# Mutating a nanobody against GcrA

The starting design is a 121-residue nanobody directed at a putative GcrA cell cycle regulator from Alphaproteobacteria.

Target: MSWTEERIGKLRELWGQGMSASEIAELLGNVTRNAVIGKAHRLGLSGRPSPIKKKPTRGATILSLTERMCKWPVGDPKHPDFHFCGKPALPGMPYCAEHAALAYQPAKKREEERKFSVA

Starting nanobody: QVQLVESGGGLVQAGGSLRLSCAASGYTSSINIMGWFRQAPGKEREGVAAMFLASDATLYADSVKGRFTISRDKGKNTVYLQMDSLKPEDTATYYCAALRRIRPYEVLFHWGQGTQVTVSS

Co-folded model of the target and the binder:
């Protein structure tokens, strides 16, 4: 997939917010984690700390959730262990790159979904 | 629709107490969690306390533990926030919130209009 000006602009924005290369690749689509890292280096963005320093998957409680955190629900909200993903959300979105890709899956005709419920 | 109505805010001196109430109406059977958030001028909204309505389990922000108590009426969607030992730092607009699941991967927050709490020194 080529690096259009739009995709480069998105990369700069997401990289500047501390989003991991894996998360950026998932959001942009059709690009690998390594391709994102390589492009960021060519753009001169490589001066930030390594994303691997981030703690392993952490959740946010309903109380600790902020506007900038991924609001992907984890667990059953009837249960006290319910929480949110809590990773940095994409700008202007309620989800991180990984969960945004799941929430906003590429368009397919609705008929395929209706087959599972109607056929 | 879920509608939330807060009451009980006001002006109080440091060390004093207030009790906030929030009544939920409309499609209330699907509400899973109710709680309180607050926002001071120039700051982001922050969570204060929450209650899981099925189990009565509670969560509190560290800044209010031991001073604030969330409770509710059994069988009703009304929650209360008892605020004791109030400090000037507790001054904020307090919002009632309700959370319900609308899809397997999506929850919806409903917000009240807020009630002002002002703690003077």
């Amino acid at each position: 997939m080529s690096w259009t000006e739009e995709r480069i602009g998105k990369l700069r924005e997401l990289w500047g917010q501390g989003m991991s290369a894996s998360e950026i690749a998932e959001l942009l689509g059709n690009v690998t984690r390594n391709a994102v890292i390589g492009k960021a280096h060519r753009l001169g963005l490589s001066g930030r700390p390594s994303p691997i320093k981030k703690k392993p998957t952490r959740g946010a409680t309903i109380l600790s959730l902020t506007e900038r955190m991924c609001k992907w629900p984890v667990g059953d909200p009837k249960h006290p262990d319910f929480h949110f993903c809590g990773k940095p959300a994409l700008p202007g979105m309620p989800y991180c790159a990984e969960h945004a890709a799941l929430a906003y899956q590429p368009a397919k005709k609705r008929e395929e979904e209706r087959k599972f419920s109607v056929a | 629709q879920v509608q939330l109505v807060e009451s009980g805010g006001g002006l109080v001196q440091a060390g004093g107490s207030l009790r906030l109430s929030c009544a939920a109406s409309g499609y209330t059977s699907s509400i899973n969690i109710m709680g309180w958030f607050r926002q001071a001028p120039g700051k982001e909204r922050e969570g204060v306390a929450a209650m899981f309505l099925a189990s009565d389990a509670t969560l509190y922000a560290d800044s209010v533990k031991g001073r604030f108590t969330i409770s509710r009426d059994k069988g009703k969607n009304t929650v209360y926030l008892q605020m004791d030992s109030l400090k000037p730092e507790d001054t904020a607009t307090y919002y009632c919130a309700a959370l319900r699941r609308i899809r397997p991967y999506e929850v919806l927050f409903h917000w009240g209009q807020g009630t002002q709490v002002t703690v003077s020194s």

Numbering runs sequentially along each chain, without an antibody numbering scheme. All structures and binding outcomes here are computed, and none has been measured in the laboratory.

The nanobody sits mainly against target loops. Its CDR3 residues Leu99, Val107 and Phe109 cover a hydrophobic patch formed by target Ile62, Leu65, Pro73, Phe82 and Phe84, while CDR1 and CDR2 reach target Pro77, His79 and Pro80. Framework Gly47 makes a backbone hydrogen bond with target Leu63.

Each mutant is made from, and compared with, the running best, initially this design. Mutations always refer to the nanobody.

## N32A, I33L, L59Q, V107R

This mutant is predicted to weaken binding greatly. It cannot be placed reliably, so only the old contacts offer clues. Nanobody Val107 lies against target Pro73, Phe82 and Phe84, where burying arginine's charge could be costly, though the other mutations may contribute.

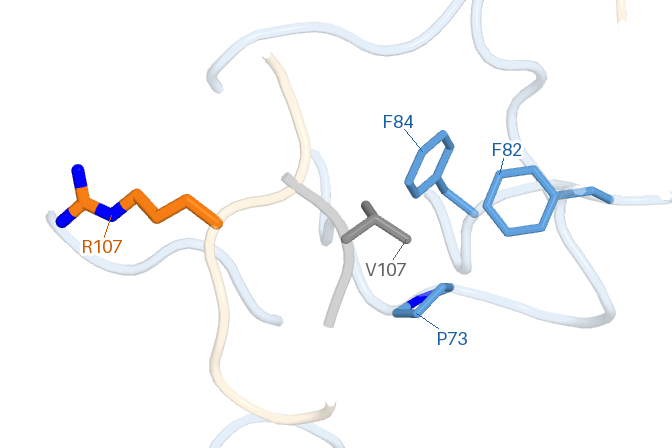
V107R, overlaid on the earlier pose, near target Pro73, Phe82 and Phe84, with old side chains gray, new ones orange and target residues blue. Dashes in these pictures mark polar contacts in a single prediction; the text goes by what most predictions agree on, which may be fewer bonds.

## L59F, R101M, Y105I, V107I

The expected result is a weaker binder. Its pose is uncertain. In the parent, CDR3 Arg101 hydrogen-bonds to the backbone of target Gly75, which methionine's side chain cannot do, but the four effects cannot be separated.

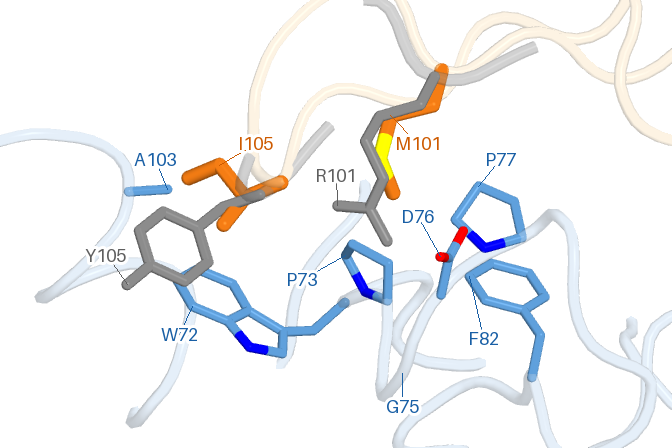
R101M and Y105I near target Trp72, Gly75 and Pro77.

## L59Q, R101W

Together these are predicted to weaken binding. No dependable pose emerges. Glutamine puts a polar group where CDR2 Leu59 meets target Leu63, and tryptophan replaces a flexible, charged side chain with a rigid ring beside target Pro77. Either could be unfavorable.

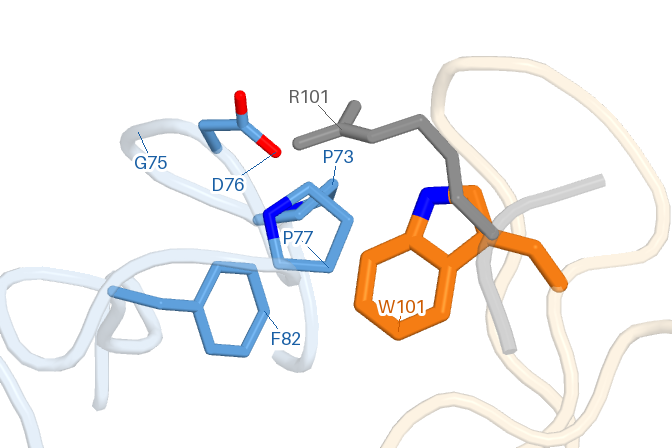
R101W beside target Gly75, Asp76 and Pro77.

## I33Y, F52Y

This pair is expected to give a much weaker binder. The complex is too uncertain to read. Originally, CDR1 Ile33 touches target Ile62 and Phe82, and CDR2 Phe52 rests on target His79 and Pro80. Both mutations add bulk and a hydroxyl, perhaps more than these surfaces accommodate.

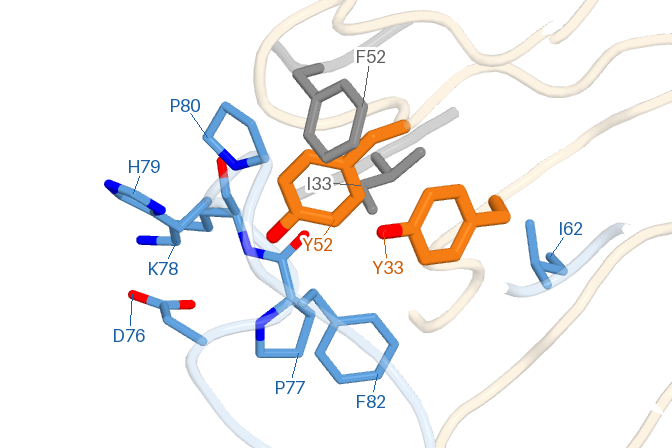
F52Y and I33Y near target Ile62, His79, Pro80 and Phe82.

## V107Y, F109S

Binding is predicted to weaken. With no trustworthy pose, the likeliest explanation comes from the parent: serine is too small to replace the ring of nanobody Phe109 against target Ile62, Leu65 and Phe84. The larger residue at 107 may also matter.

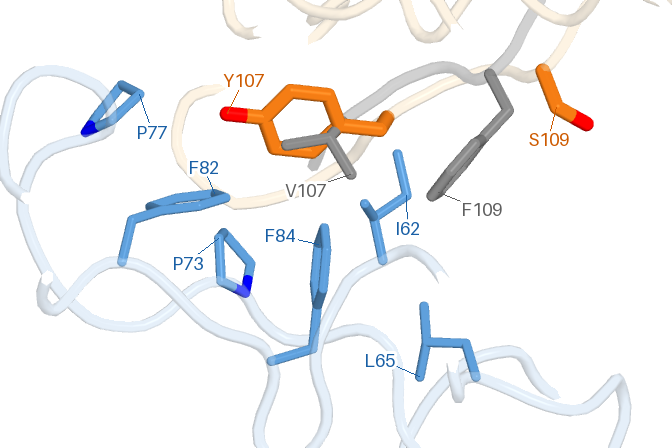
V107Y and F109S near target Ile62, Leu65, Phe82 and Phe84.

## P104Y, V107F

Predicted binding stays about the same. Nanobody Pro104 only grazes target Pro73, whereas tyrosine reaches target Met19, Glu23 and Glu26 and hydrogen-bonds to Glu23. Nanobody Phe107 trades target Phe84 for Pro77, and Arg101 loses its bond to target Gly75. Gains and losses may cancel, and the starting design remains the running best.

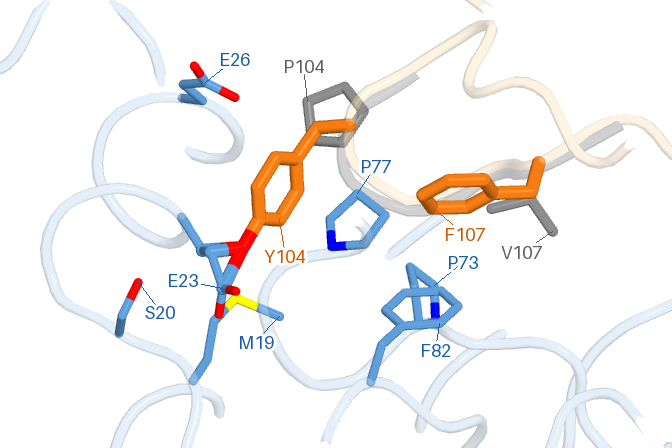
P104Y and V107F near target Met19, Glu23, Pro73 and Phe82, with the old binder overlaid on the new pose.

## N32Q, Y105M

This mutant is expected to be a weaker binder. Nanobody Gln32 keeps the contact with target Pro77, while Met105 stays on target Trp72 and adds a backbone hydrogen bond to target Tyr95. These contacts do not explain the decline.

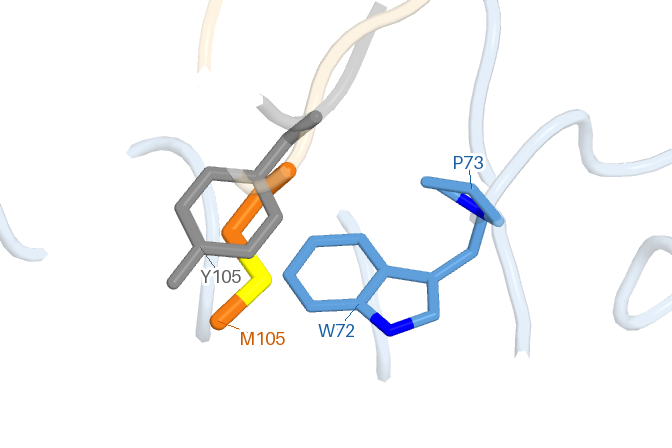
Y105M beside target Trp72 and Pro73.

## N32Q, R101Y

These mutations are also predicted to weaken binding. The pose is unresolved, but both original residues touch target Pro77. All three replacements of nanobody Arg101 so far accompany losses, suggesting that arginine suits this spot, although none is tested alone.

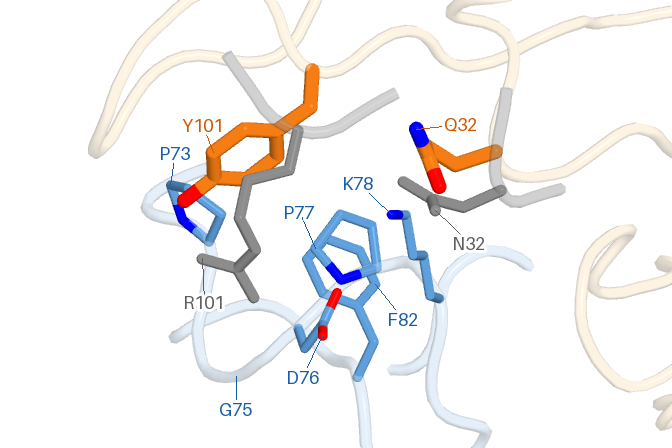
R101Y and N32Q near target Gly75, Pro77 and Lys78.

## N32L, S55I, L99Y, E106W

A much weaker binder is expected. No convincing placement is found. Nanobody Ser55 and Glu106 scarcely meet the target in the parent, but Leu99 nestles among target Ile62, Phe82 and Phe84, where tyrosine might crowd the interface.

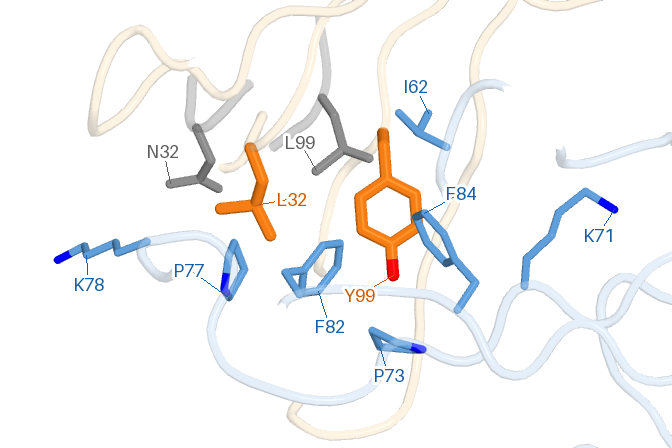
L99Y and N32L near target Ile62, Pro77, Phe82 and Phe84.

## P104Y, Y105I

This pair is predicted to strengthen binding and becomes the running best. Nanobody Tyr104 lies along target Gln17, Gly18 and Met19, hydrogen-bonding to the Gln17 backbone and, through its own backbone, to target Glu23. Nanobody Ile105 keeps target Trp72, adds target Leu27 and Ala103, and makes a backbone hydrogen bond to target Tyr95.

Since P104Y is neutral alongside V107F, the compact, branched isoleucine may be what lets this loop settle, though neither mutation is isolated.

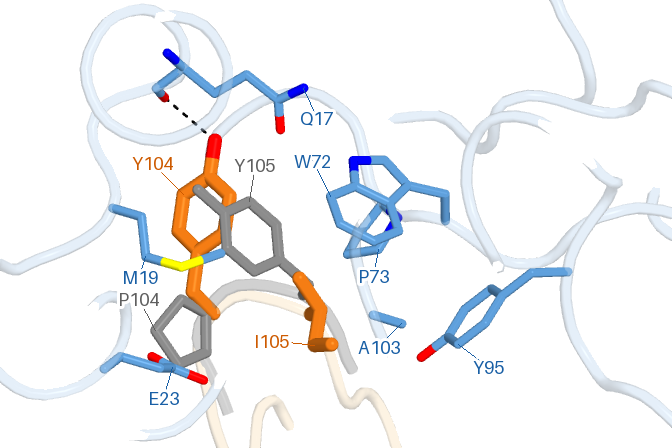
Y105I and P104Y near target Gln17, Glu23, Trp72 and Ala103, with the old binder overlaid on the new pose.

## N32D, F109Y

Against the new running best, binding is predicted to weaken sharply. Nanobody Asp32 still touches target Pro77. Nanobody Tyr109 keeps target Leu65 and Phe84 and exchanges packing on target Ile62 for a hydrogen bond to its backbone, while Arg101 gains a salt bridge to target Glu23. Nothing here accounts for so large a loss.

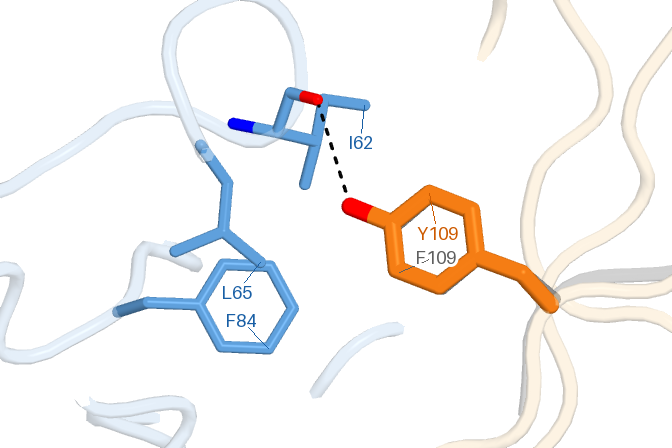
F109Y beside target Ile62, Leu65 and Phe84.

## R103S, I105Y, V107L, L108S

This CDR3 mutant is expected to be a weaker binder. Restoring nanobody Tyr105 keeps target Trp72 but gives up target Leu27, Ala103 and the Tyr95 bond. Broader packing by nanobody Leu107, on target Pro73, Phe82 and Phe84, apparently does not compensate. Positions 103 and 108 make little or no contact before or after.

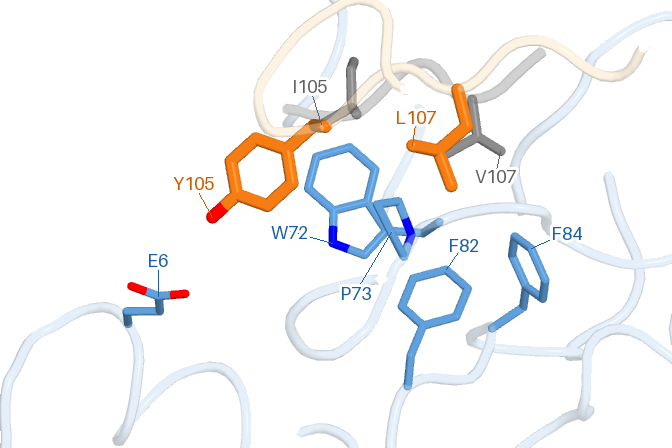
I105Y and V107L near target Trp72, Pro73, Phe82 and Phe84, with the old binder overlaid on the new pose.

## F52Y, R103S, I105Y, L108S

Here the mutations are predicted to weaken binding severely. Nanobody Tyr105 again touches only target Trp72. Nanobody Tyr52 preserves packing on target His79 and Pro80, but framework Gly47 loses its backbone bond to target Leu63. The extra hydroxyl may disturb how the nanobody sits.

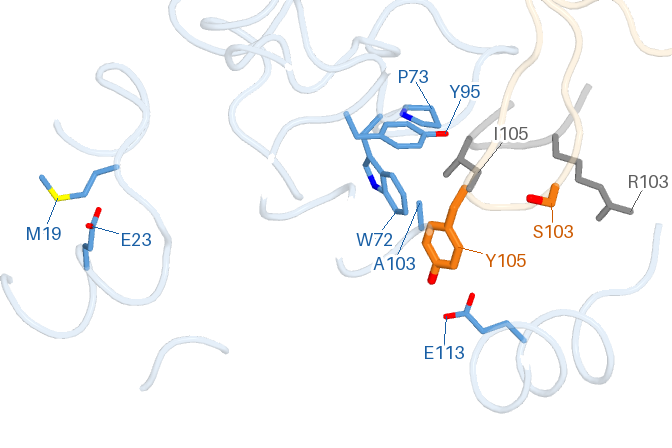
I105Y and R103S near target Glu23, Trp72, Tyr95 and Ala103.

## S29D, N32D

No appreciable change in binding is predicted. Nanobody position 29 stays clear of the target, while Asp32 keeps target Pro77 and forms a salt bridge with target Lys78. Exposed ion pairs often contribute little because water competes for both charges. Neither mutation is carried forward here.

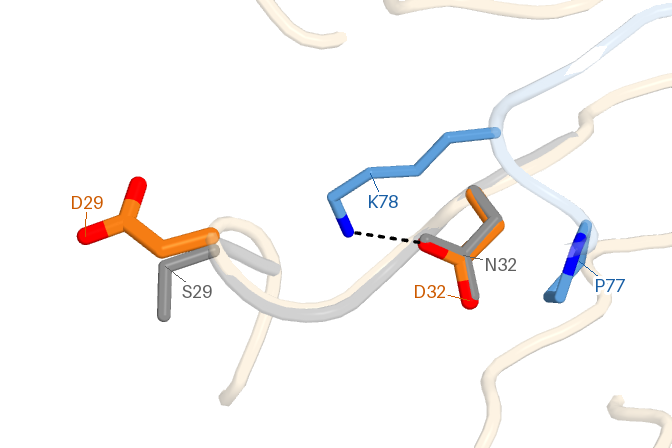
N32D and S29D with target Pro77 and Lys78, the old binder overlaid on the new pose.

## F52Y, R103I, Y104K, F109M

This mutant is expected to be a far weaker binder. Its placement is unreliable. It removes the nanobody's aromatic rings from target Gln17–Met19 and from the patch around target Phe84. It is also the third mutant containing F52Y to fare very poorly, which casts suspicion on that mutation without isolating it.

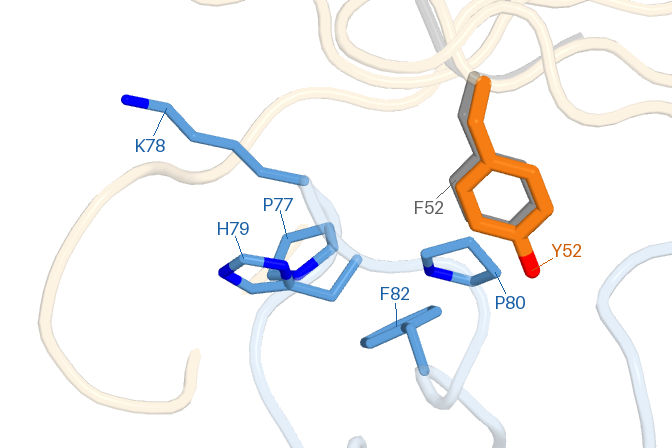
F52Y near target His79, Pro80 and Phe82.

## R103S, I105Y

The pair is predicted to weaken binding. Nanobody Tyr105 touches target Leu27 and Trp72 but loses target Ala103 and the Tyr95 bond. Because nanobody Arg103 only brushes target Glu23 and Glu26, losing isoleucine seems the likelier cause, though removing a positive charge near those acids could contribute.

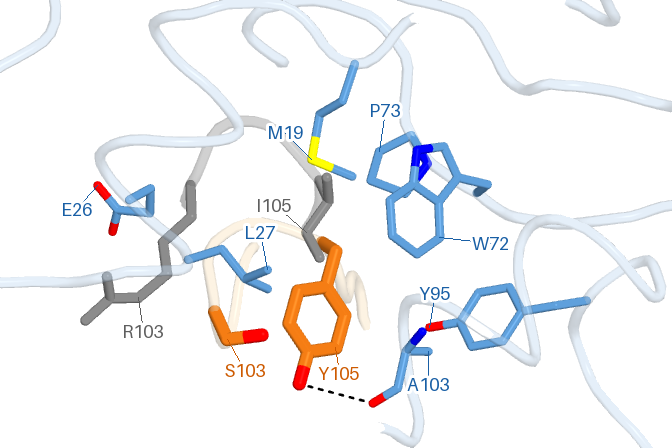
I105Y and R103S near target Glu26, Leu27, Trp72 and Ala103.

## I33A, F109Y

Binding is predicted to be essentially unchanged, so the running best stands. Nanobody Ala33 gives up target Phe82 and most contact with target Ile62, which nanobody Ala50, Phe52 and Leu59 now touch. Nanobody Tyr109 again bonds to the Ile62 backbone. Given the large predicted loss when Tyr109 accompanies Ile33, alanine may make room for this arrangement.

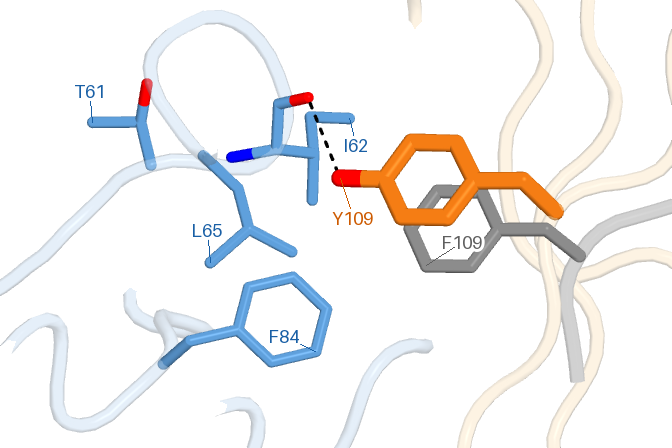
F109Y with target Thr61, Ile62, Leu65 and Phe84.

## A54W, Y104M

A weaker binder is expected from these mutations. CDR2 Trp54 touches only target Lys78, as alanine does. Nanobody Met104 lies on target Glu23 and Glu26, without tyrosine's hydrogen bonds or packing along target Gln17–Met19. Either the added bulk or the lost ring could be responsible.

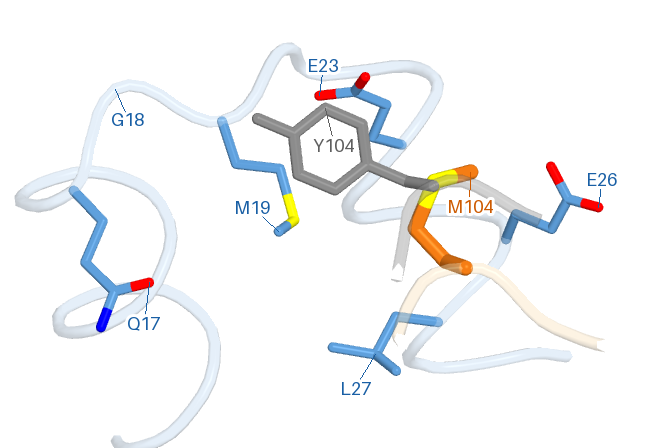
Y104M near target Gln17, Met19, Glu23 and Glu26.

## N32D, I33A, S55E, F109Y

This combination is predicted to strengthen binding and becomes the running best. Nanobody Asp32 forms a salt bridge with target Lys78, despite lying near target Asp76. With nanobody Ala33 in place, Ala50 and Phe52 pack against target Ile62, and Tyr109 bonds to its backbone. CDR2 Glu55 makes no persistent contact.

The mutant differs from the neutral I33A, F109Y pair only by two acidic residues, so these presumably supply the gain in this setting. Their separate shares are unknown.

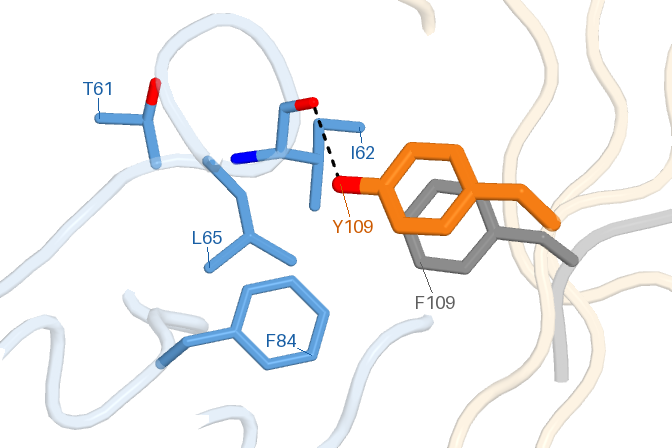
F109Y against target Thr61, Ile62, Leu65 and Phe84.

## The final design

The best design overall carries N32D, I33A, S55E, P104Y, Y105I and F109Y. It is expected to be a much stronger binder than the start, although its modelled interface is only moderately certain.

Final nanobody: QVQLVESGGGLVQAGGSLRLSCAASGYTSSIDAMGWFRQAPGKEREGVAAMFLAEDATLYADSVKGRFTISRDKGKNTVYLQMDSLKPEDTATYYCAALRRIRYIEVLYHWGQGTQVTVSS

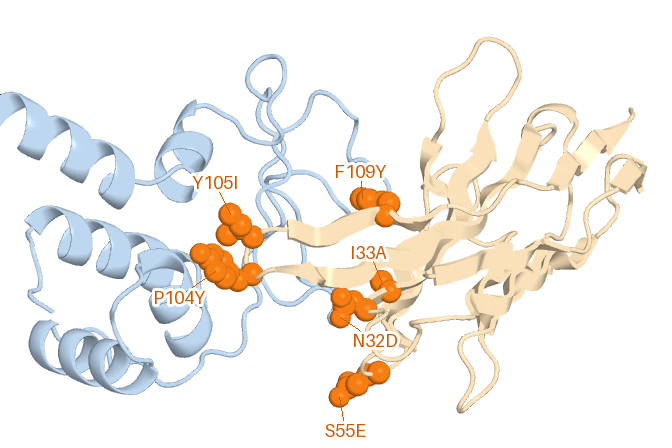
The whole final complex, with the target pale blue, the nanobody pale orange and side chains that differ from the start as orange spheres.

## What the predictions favor

The predictions favor hydrophobic coverage of target Ile62, Leu63, Leu65, Phe82 and Phe84. The nanobody supplies this with aliphatic residues at 59, 99 and 107 and rings at 52 and 109, braced by the backbone bond from Gly47. Tyrosine at 109 is tolerated when position 33 is small.

Around this core, they favor nanobody Ile105 among target Leu27, Trp72, Tyr95 and Ala103, together with Tyr104, which finally rests on target Glu23 and Glu26. Complementary charges complete the interface: nanobody Arg101 with target Glu23, and nanobody Asp32 with target Lys78.

Mutations to avoid, all judged in combinations, are tyrosine at nanobody positions 33, 52 or 99, arginine at 107, serine at 109, replacement of Arg101, and a return to Tyr105. Extra contacts alone do not ensure stronger predicted binding, and a mutation's value depends on those that accompany it.